A tyrosine on a helix, flanked by a serine, a proline and a leucine, marks this largely helical site on a DUF1330 domain-containing protein.

Target sequence: MNPYLLTYVNAPSPVSPHLAGKKMMENYSILLLLDAQPDWLAKSRPERADFYHSYLQPLFHQYASTCRIRLFDSEFFHARISDFILIETSNLADYQDLIEQLRDTAFYSVPYFAVRDIIVAKENAFLEYNARQGIA

Starting nanobody (VHH): QVQLVESGGGLVQPRGSLRLSCAASGFTFSRAIISWYRQAPGKEREMVSTILIRTGSANYSDSVKGRFTISRDNAKNTVYLHMNSLKPEDTAVYYCNASNRDGDPWGQGTQVTVSS

A model of the two together, with the target as the first chain:
Amino acid sequence: MNPYLLTYVNAPSPVSPHLAGKKMMENYSILLLLDAQPDWLAKSRPERADFYHSYLQPLFHQYASTCRIRLFDSEFFHARISDFILIETSNLADYQDLIEQLRDTAFYSVPYFAVRDIIVAKENAFLEYNARQGIA
Amino acid sequence: QVQLVESGGGLVQPRGSLRLSCAASGFTFSRAIISWYRQAPGKEREMVSTILIRTGSANYSDSVKGRFTISRDNAKNTVYLHMNSLKPEDTAVYYCNASNRDGDPWGQGTQVTVSS
């Protein structure tokens, strides 16, 4: 993964104090498993930074109040997945909007990255279920 | 054909104002992300401002924040860069760039010269 990409996305998503402790916080963890494609790998560092700064960073920033977005370099640890994006959100509508806009960029359409899989999970959903059923 | 055409550049005095236009065609404007870049002679190209057309959300580099405003006109498929309080350091060729399903097209650029 391009170190510039990590640098530009690494700002923490704000967690509003009025939402702290509510079930909407951190309800979904979404992994986008990415495979960097030849057109991306052929770009110079400045060209990758231009793309990120012009298109990915503003898009991610637009949703930063509801979607915490972190990018990870995994090419040293996985034979096929070069990168992944972790999105933490309680607002699936905003997640859907984010993905729809991402699909309209060269990130997806050239493509620069192939989305190999999407994993959607709820952190500790077992505990939430137990609480609803009165089980400790 | 995907096309971006910049216009509105020219010679302007310090502390003056100028409006640049980026007219887009050949792609779905309402879903695009459009940016202004600039390049001064002997320098690397730098990002100036970006706008997500779908939402109107805008971002600015620190060097222009407070002085420049990016806006859109969906009816004309056009993005504007309103430049105020211009400085000699703003002298550059200004380019617009878009990201869409077909790639990252660039315009040909428009020259802005702020006399010193």
């Amino acid at each position: 993964m391009n170190p510039y990409l990590l640098t530009y996305v690494n700002a923490p998503s704000p967690v509003s104090p009025h939402l702290a402790g509510k079930k909407m916080m951190e309800n979904y963890s979404i992994l986008l498993l990415l495979d960097a494609q030849p057109d991306w790998l052929a770009k110079s560092r400045p060209e990758r930074a231009d793309f990120y700064h012009s298109y990915l960073q503003p898009l991610f920033h637009q949703y930063a109040s509801t979607c915490r977005i972190r990018l990870f370099d995994s090419e040293f640890f996985h034979a096929r997945i070069s990168d992944f994006i972790l999105i933490e959100t309680s607002n699936l509508a905003d997640y859907q909007d984010l993905i729809e806009q991402l699909r309209d960029t060269a990130f997806y359409s050239v493509p620069y990255f192939a989305v190999r899989d999407i994993i959607v999970a709820k952190e500790n959903a077992f505990l939430e279920y137990n609480a609803r059923q009165g089980i400790a | 054909q995907v096309q971006l055409v910049e216009s509105g550049g020219g010679l302007v005095q310090p502390r003056g104002s100028l409006r640049l236009s980026c007219a887009a065609s050949g792609f779905t404007f309402s879903r695009a992300i459009i940016s202004w870049y600039r390049q001064a002679p002997g320098k690397e190209r730098e990002m100036v401002s970006t706008i997500l057309i779908r939402t109107g959300s805008a971002n600015y580099s620190d060097s222009v924040k407070g002085r420049f405003t990016i806006s859109r006109d969906n009816a004309k498929n056009t993005v504007y860069l309103h430049m105020n309080s211009l400085k000699p350091e703003d002298t550059a060729v200004y380019y617009c760039n878009a990201s869409n399903r077909d790639g990252d097209p660039w315009g040909q650029g428009t020259q802005v010269t702020v006399s010193s």

All structures and shifts in binding here are computed, and none has been checked by measurement. Numbering runs sequentially along each chain and follows no antibody scheme. Every change is made to the template, the best nanobody so far.

## Variant 1

Problem. The starting nanobody has no reliable placement on the target, so its contacts are unknown. Is Arg101→Lys + Gly103→Ile, in CDR3, predicted to bind less or more avidly?

Solution. Less avidly. The placement remains uncertain, so no contact explains the loss.

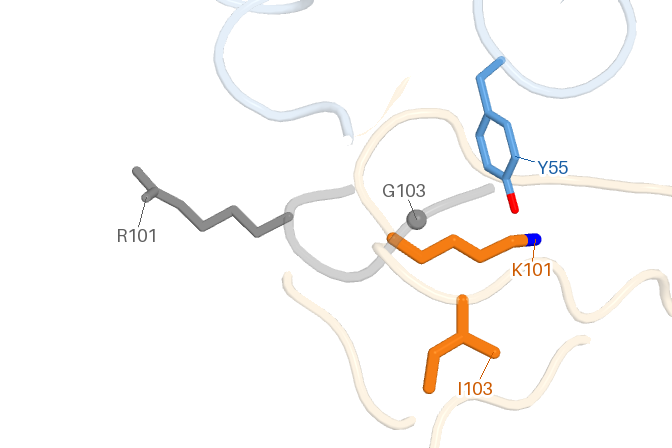
Arg101→Lys + Gly103→Ile, with the old binder laid onto the new pose, shows old side chains in gray, new ones in orange and target Tyr55 in blue. Throughout, dashed lines are the polar contacts of just the one model drawn; the text follows the consensus of the predictions, so the two can differ.

## Variant 2

Problem. The CDR2 contacts are also unknown. Would Leu52→Val + Arg54→His bind less well than the template?

Solution. Yes, less well by prediction. Again there is no dependable structure to say why, and the template stays.

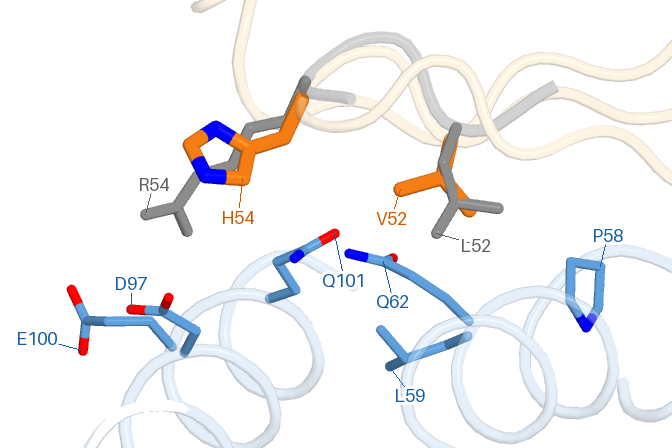
Leu52→Val + Arg54→His is shown with target Pro58, Leu59, Gln62 and Asp97.

## Variant 3

Problem. Binder Asp104, in CDR3, has no assignable partners. How does Asp104→Glu look for binding?

Solution. Promising: predicted binding improves, and this becomes the template. In the now defined complex, Glu104 forms a salt bridge with target Lys43, rests against Phe51, Ala106 and Tyr112, and hydrogen-bonds to that tyrosine. The extra methylene probably gives the acid more reach.

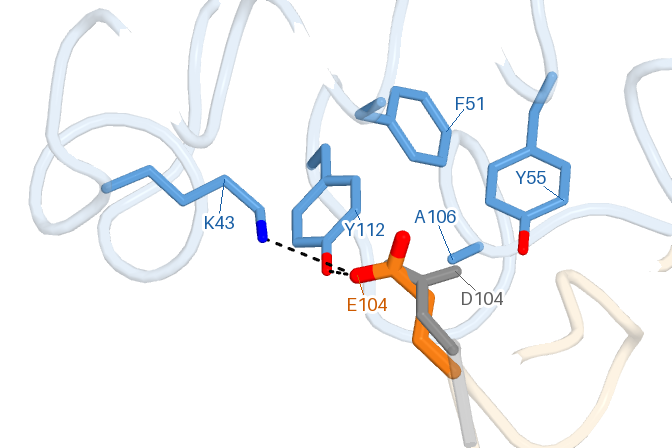
Asp104→Glu is shown with target Lys43, Phe51, Ala106 and Tyr112.

## Variant 4

Problem. Asn59 in CDR2 grazes target Pro58, and Asp102 in CDR3 grazes target Ser109. Would Asn59→Trp + Asp102→Lys make binding weaker or stronger?

Solution. Much stronger, the model predicts, and both changes are kept. Trp59 lies against target Pro58 and His61, while Lys102 meets target Val110 and pairs with Asp39. Binder Tyr37 trades target Asp50 for a hydrogen bond to Tyr55, and binder Ser99 gains a backbone bond to Ala106. The broad ring, the reversed charge or both could be responsible.

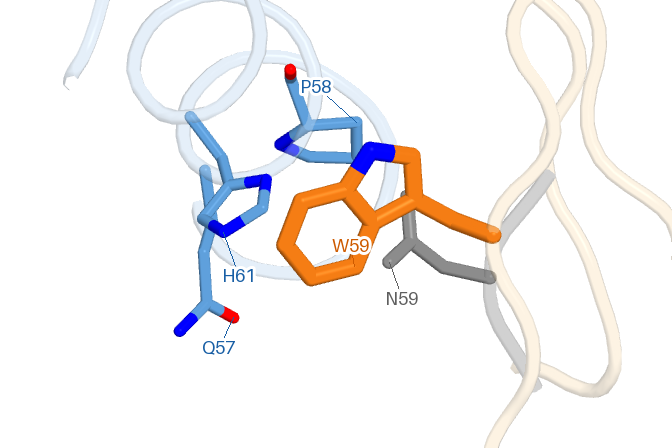
Asn59→Trp is shown with target Gln57, Pro58 and His61.

## Variant 5

Problem. Binder Ser35 (CDR1) and Ser99 (CDR3) both touch target Tyr55. Ser35 also bonds to the target's Ser54 backbone, and Ser99 meets target Thr105 and Ala106. Does Ser35→Gly + Ser99→Glu bind less or more avidly?

Solution. Far less avidly in the prediction, which no longer places the nanobody reliably. Glycine removes a bonding hydroxyl and glutamate may crowd a tight spot, but their effects cannot be separated.

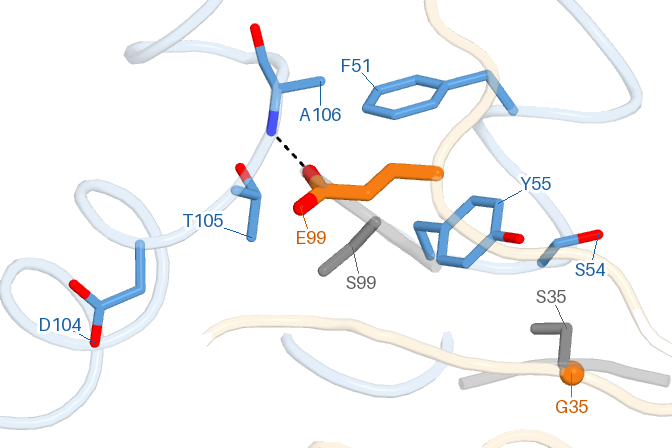
Ser35→Gly + Ser99→Glu is shown with target Ser54, Tyr55, Thr105 and Ala106.

## Variant 6

Problem. Arg31 in CDR1 forms a salt bridge with target Asp104. Would Arg31→Phe bind less well than the template?

Solution. Yes, predicted binding falls sharply. Phenylalanine still touches the aspartate but cannot pair with its charge, which suggests that contact alone is insufficient here.

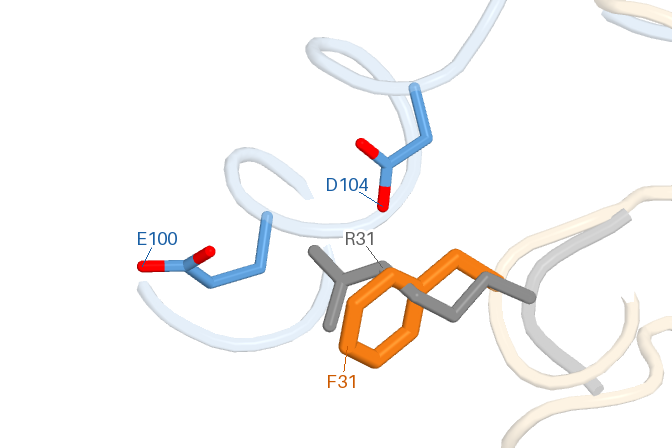
Arg31→Phe is shown with target Glu100 and Asp104.

## Variant 7

Problem. Ile33 in CDR1 sits against target Tyr55 and Leu59, while Arg54 in CDR2 pairs with target Asp97 and touches Gln101. How does Ile33→Phe + Arg54→Gln look?

Solution. Very poor; computed binding deteriorates greatly, and no trustworthy complex emerges. The ring may be too bulky, and neutral glutamine cannot form the salt bridge. Either could account for the loss.

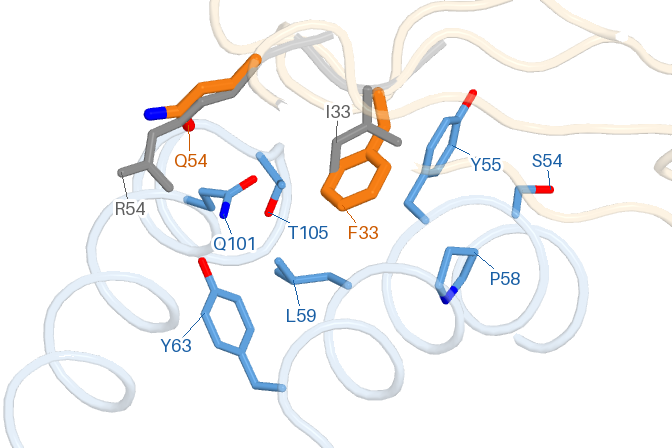
Ile33→Phe + Arg54→Gln is laid onto the template's pose, with target Tyr55, Leu59 and Gln101.

## Variant 8

Problem. Binder Leu52 nestles among target Pro58, Leu59 and Gln62, and the backbone of Ala98 in CDR3 bonds to target Tyr55. Would Leu52→Ile + Ala98→Asp make binding weaker or stronger?

Solution. Much weaker, as modelled, with the placement uncertain. Isoleucine branches closer to the backbone and may fit badly, or aspartate may bring charge where it is poorly tolerated.

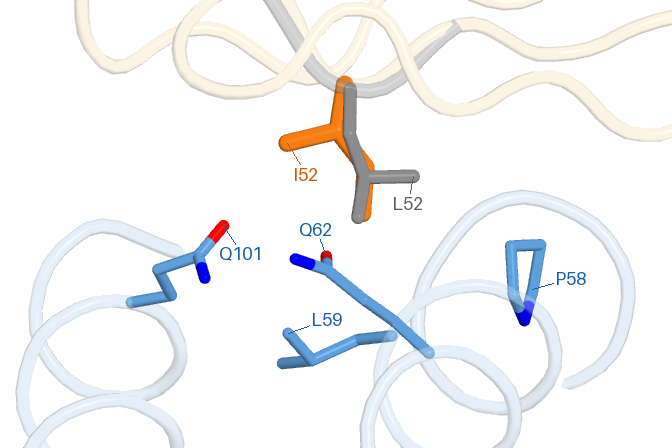
Leu52→Ile is laid onto the template's pose, with target Pro58, Leu59 and Gln62.

## Variant 9

Problem. Binder Ala98 reaches target Tyr55 through its backbone. Does Ala98→Tyr bind less or more avidly?

Solution. More avidly, by prediction, and it becomes the template. Tyr98 keeps the same backbone bond. Nearby, binder Asn100 gains contact with target Asp104 and Thr105, including a hydrogen bond to the Asp104 backbone, while binder Asn97 loses its backbone bond to Tyr55. The ring may act indirectly by reshaping CDR3.

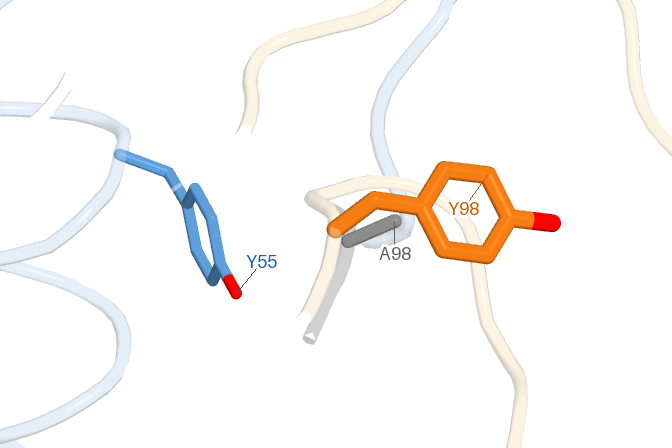
Ala98→Tyr is shown with target Tyr55.

## Variant 10

Problem. Binder Ser99 fits against target Tyr55 and Thr105, whereas Arg101 only brushes target Ala106 and Tyr112. Would Ser99→Gly + Arg101→Lys bind less well?

Solution. Yes, it is expected to bind less well. Gly99 keeps the backbone bond to Ala106 but loses the serine's packing, a plausible cause. Lys101 stays peripheral, and binder Glu104 loses its salt bridge.

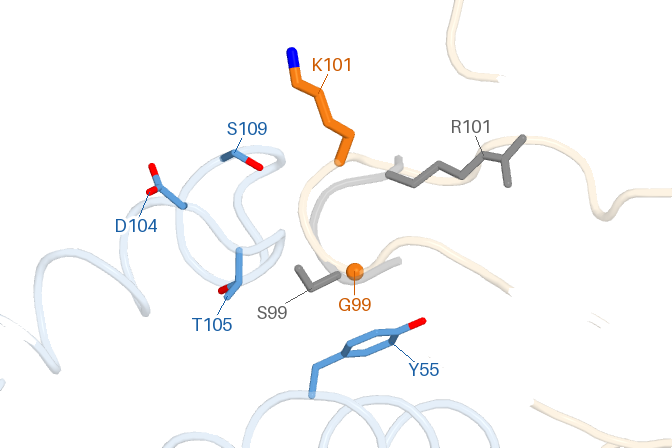
Ser99→Gly + Arg101→Lys is shown with target Tyr55, Thr105 and Ser109.

## Variant 11

Problem. Binder Tyr98 meets target Tyr55 through a backbone bond, and Ser99 meets it through packing. How does Tyr98→Ala + Ser99→Gly look?

Solution. Unremarkable, with predicted binding about unchanged, so the template stays. The serine's packing and binder Asn100's recent contacts disappear, but the backbones of binder Gly99 and Asn97 now bond to Tyr55, which may compensate.

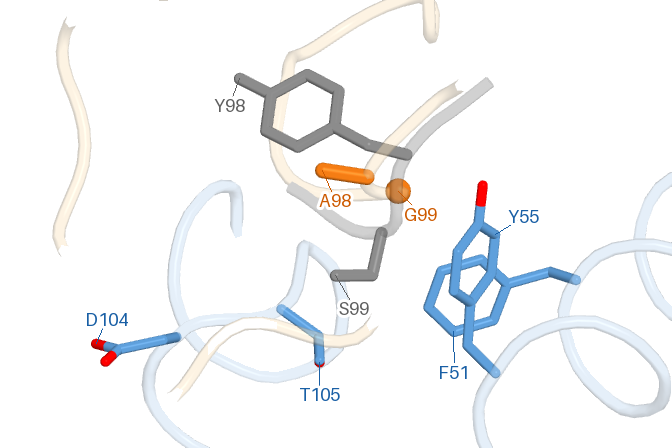
Tyr98→Ala + Ser99→Gly is shown with target Tyr55, Asp104 and Thr105.

## Variant 12

Problem. Binder Ser99 still lies against target Tyr55 and Thr105. Would Ser99→Gly alone make binding weaker or stronger?

Solution. Weaker, according to the model. The packing goes, as does binder Glu104's salt bridge. With Tyr98 present, no replacement bonds to Tyr55 appear, so the cost of glycine seems to depend on its neighbor.

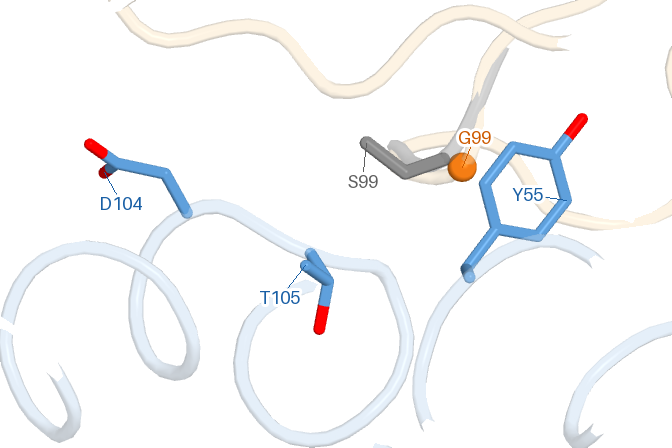
Ser99→Gly is shown with target Tyr55, Asp104 and Thr105.

## Variant 13

Problem. Besides packing, binder Ser99 bonds backbone to backbone with target Ala106. Would Ser99→Leu bind less well?

Solution. Yes, far less well in the calculation, and no reliable arrangement is found. With the backbones so close, there is probably no room for leucine, which would also fit the earlier glutamate result.

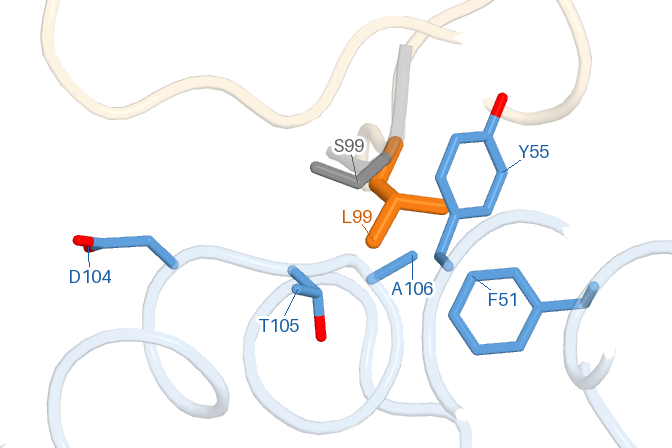
Ser99→Leu is laid onto the template's pose, with target Tyr55, Thr105 and Ala106.

## Variant 14

Problem. Ser57 in CDR2 skims target Gln62, and binder Arg101 skims target Ala106 and Tyr112. How does Ser57→Gly + Arg101→Lys look?

Solution. Promising: modelled binding improves, and both changes carry forward. The contacts do not explain it. Both new residues remain marginal, binder Thr55 and Lys102 lose some packing, and binder Glu104 loses its bridge to target Lys43, which therefore appears dispensable.

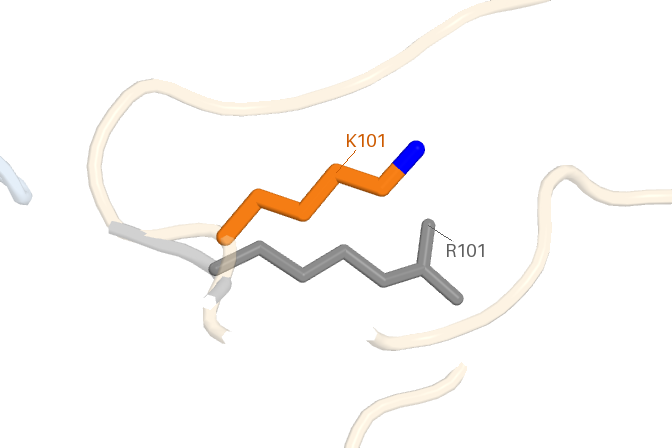
Arg101→Lys is shown with no target residue close enough to draw.

## Variant 15

Problem. Binder Trp59 covers target Gln57, Pro58 and His61. Does Trp59→Asn bind less or more avidly?

Solution. Less avidly, as computed. Asparagine reaches only Pro58. This reversal isolates the benefit of tryptophan, whose broad ring probably helps by spanning a turn of the target helix.

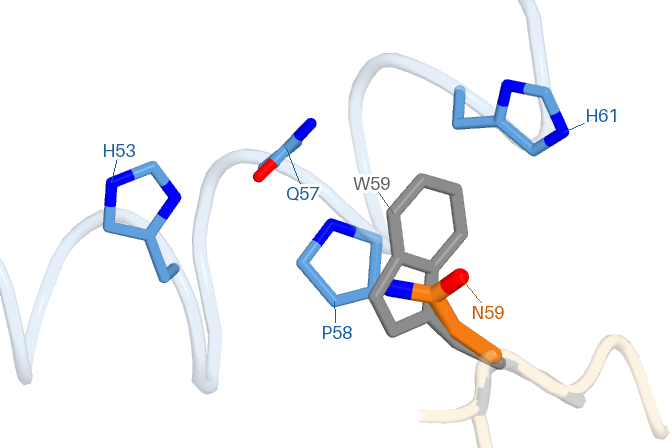
Trp59→Asn is shown with target Gln57, Pro58 and His61.

## Variant 16

Problem. Binder Lys102 now makes only glancing contact with target Ser109 and Val110. Would Lys102→Gln bind less well?

Solution. No, it is predicted to bind about as well, and the template stays. Glutamine hydrogen-bonds to Ser109, so a neutral polar residue seems adequate here.

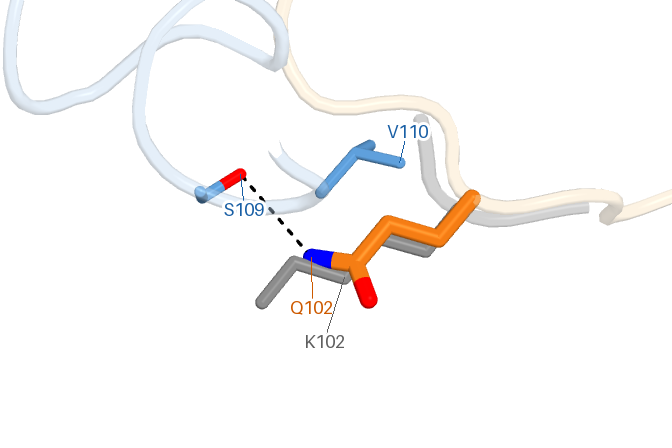
Lys102→Gln is shown with target Ser109 and Val110.

## What the predictions favor

The best design carries Ser57→Gly + Asn59→Trp + Ala98→Tyr + Arg101→Lys + Asp102→Lys + Asp104→Glu. It has a confidently modelled interface and is predicted to bind far better than the start.

Final sequence: QVQLVESGGGLVQPRGSLRLSCAASGFTFSRAIISWYRQAPGKEREMVSTILIRTGGAWYSDSVKGRFTISRDNAKNTVYLHMNSLKPEDTAVYYCNYSNKKGEPWGQGTQVTVSS

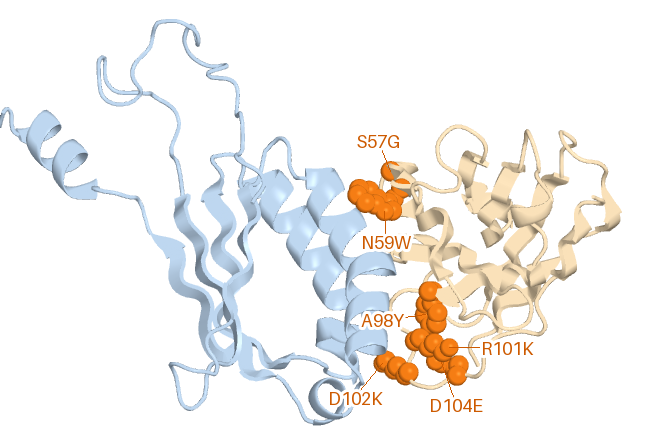
The final complex shows the target in pale blue and the binder in pale orange, with side chains that differ from the start as orange spheres.

The predictions favor a binder that covers the target helix around Tyr55, Pro58 and Leu59 with aliphatic Ile33 and Leu52 and a broad aromatic ring at position 59. Hydroxyl-bearing binder residues Ser35, Tyr37 and Thr50 hydrogen-bond to target Ser54, while binder Arg31 and Arg54 pair with target Asp104 and Asp97. Of these binder residues, only Arg31 and Trp59 are supported by single changes.

In CDR3, the models favor tyrosine at 98 beside a small serine at 99, with Asn100 against target Asp104 and Thr105. Glutamate is preferred to aspartate at binder 104, although its salt bridge does not persist, and position 102 accepts lysine or glutamine.

The predictions argue against bulk at binder 99, glycine there beside Tyr98, phenylalanine in place of Arg31 and a return to asparagine at 59. Changes at binder 33, 35, 52 and 54 also call for caution, since every pair that includes one lowers predicted binding.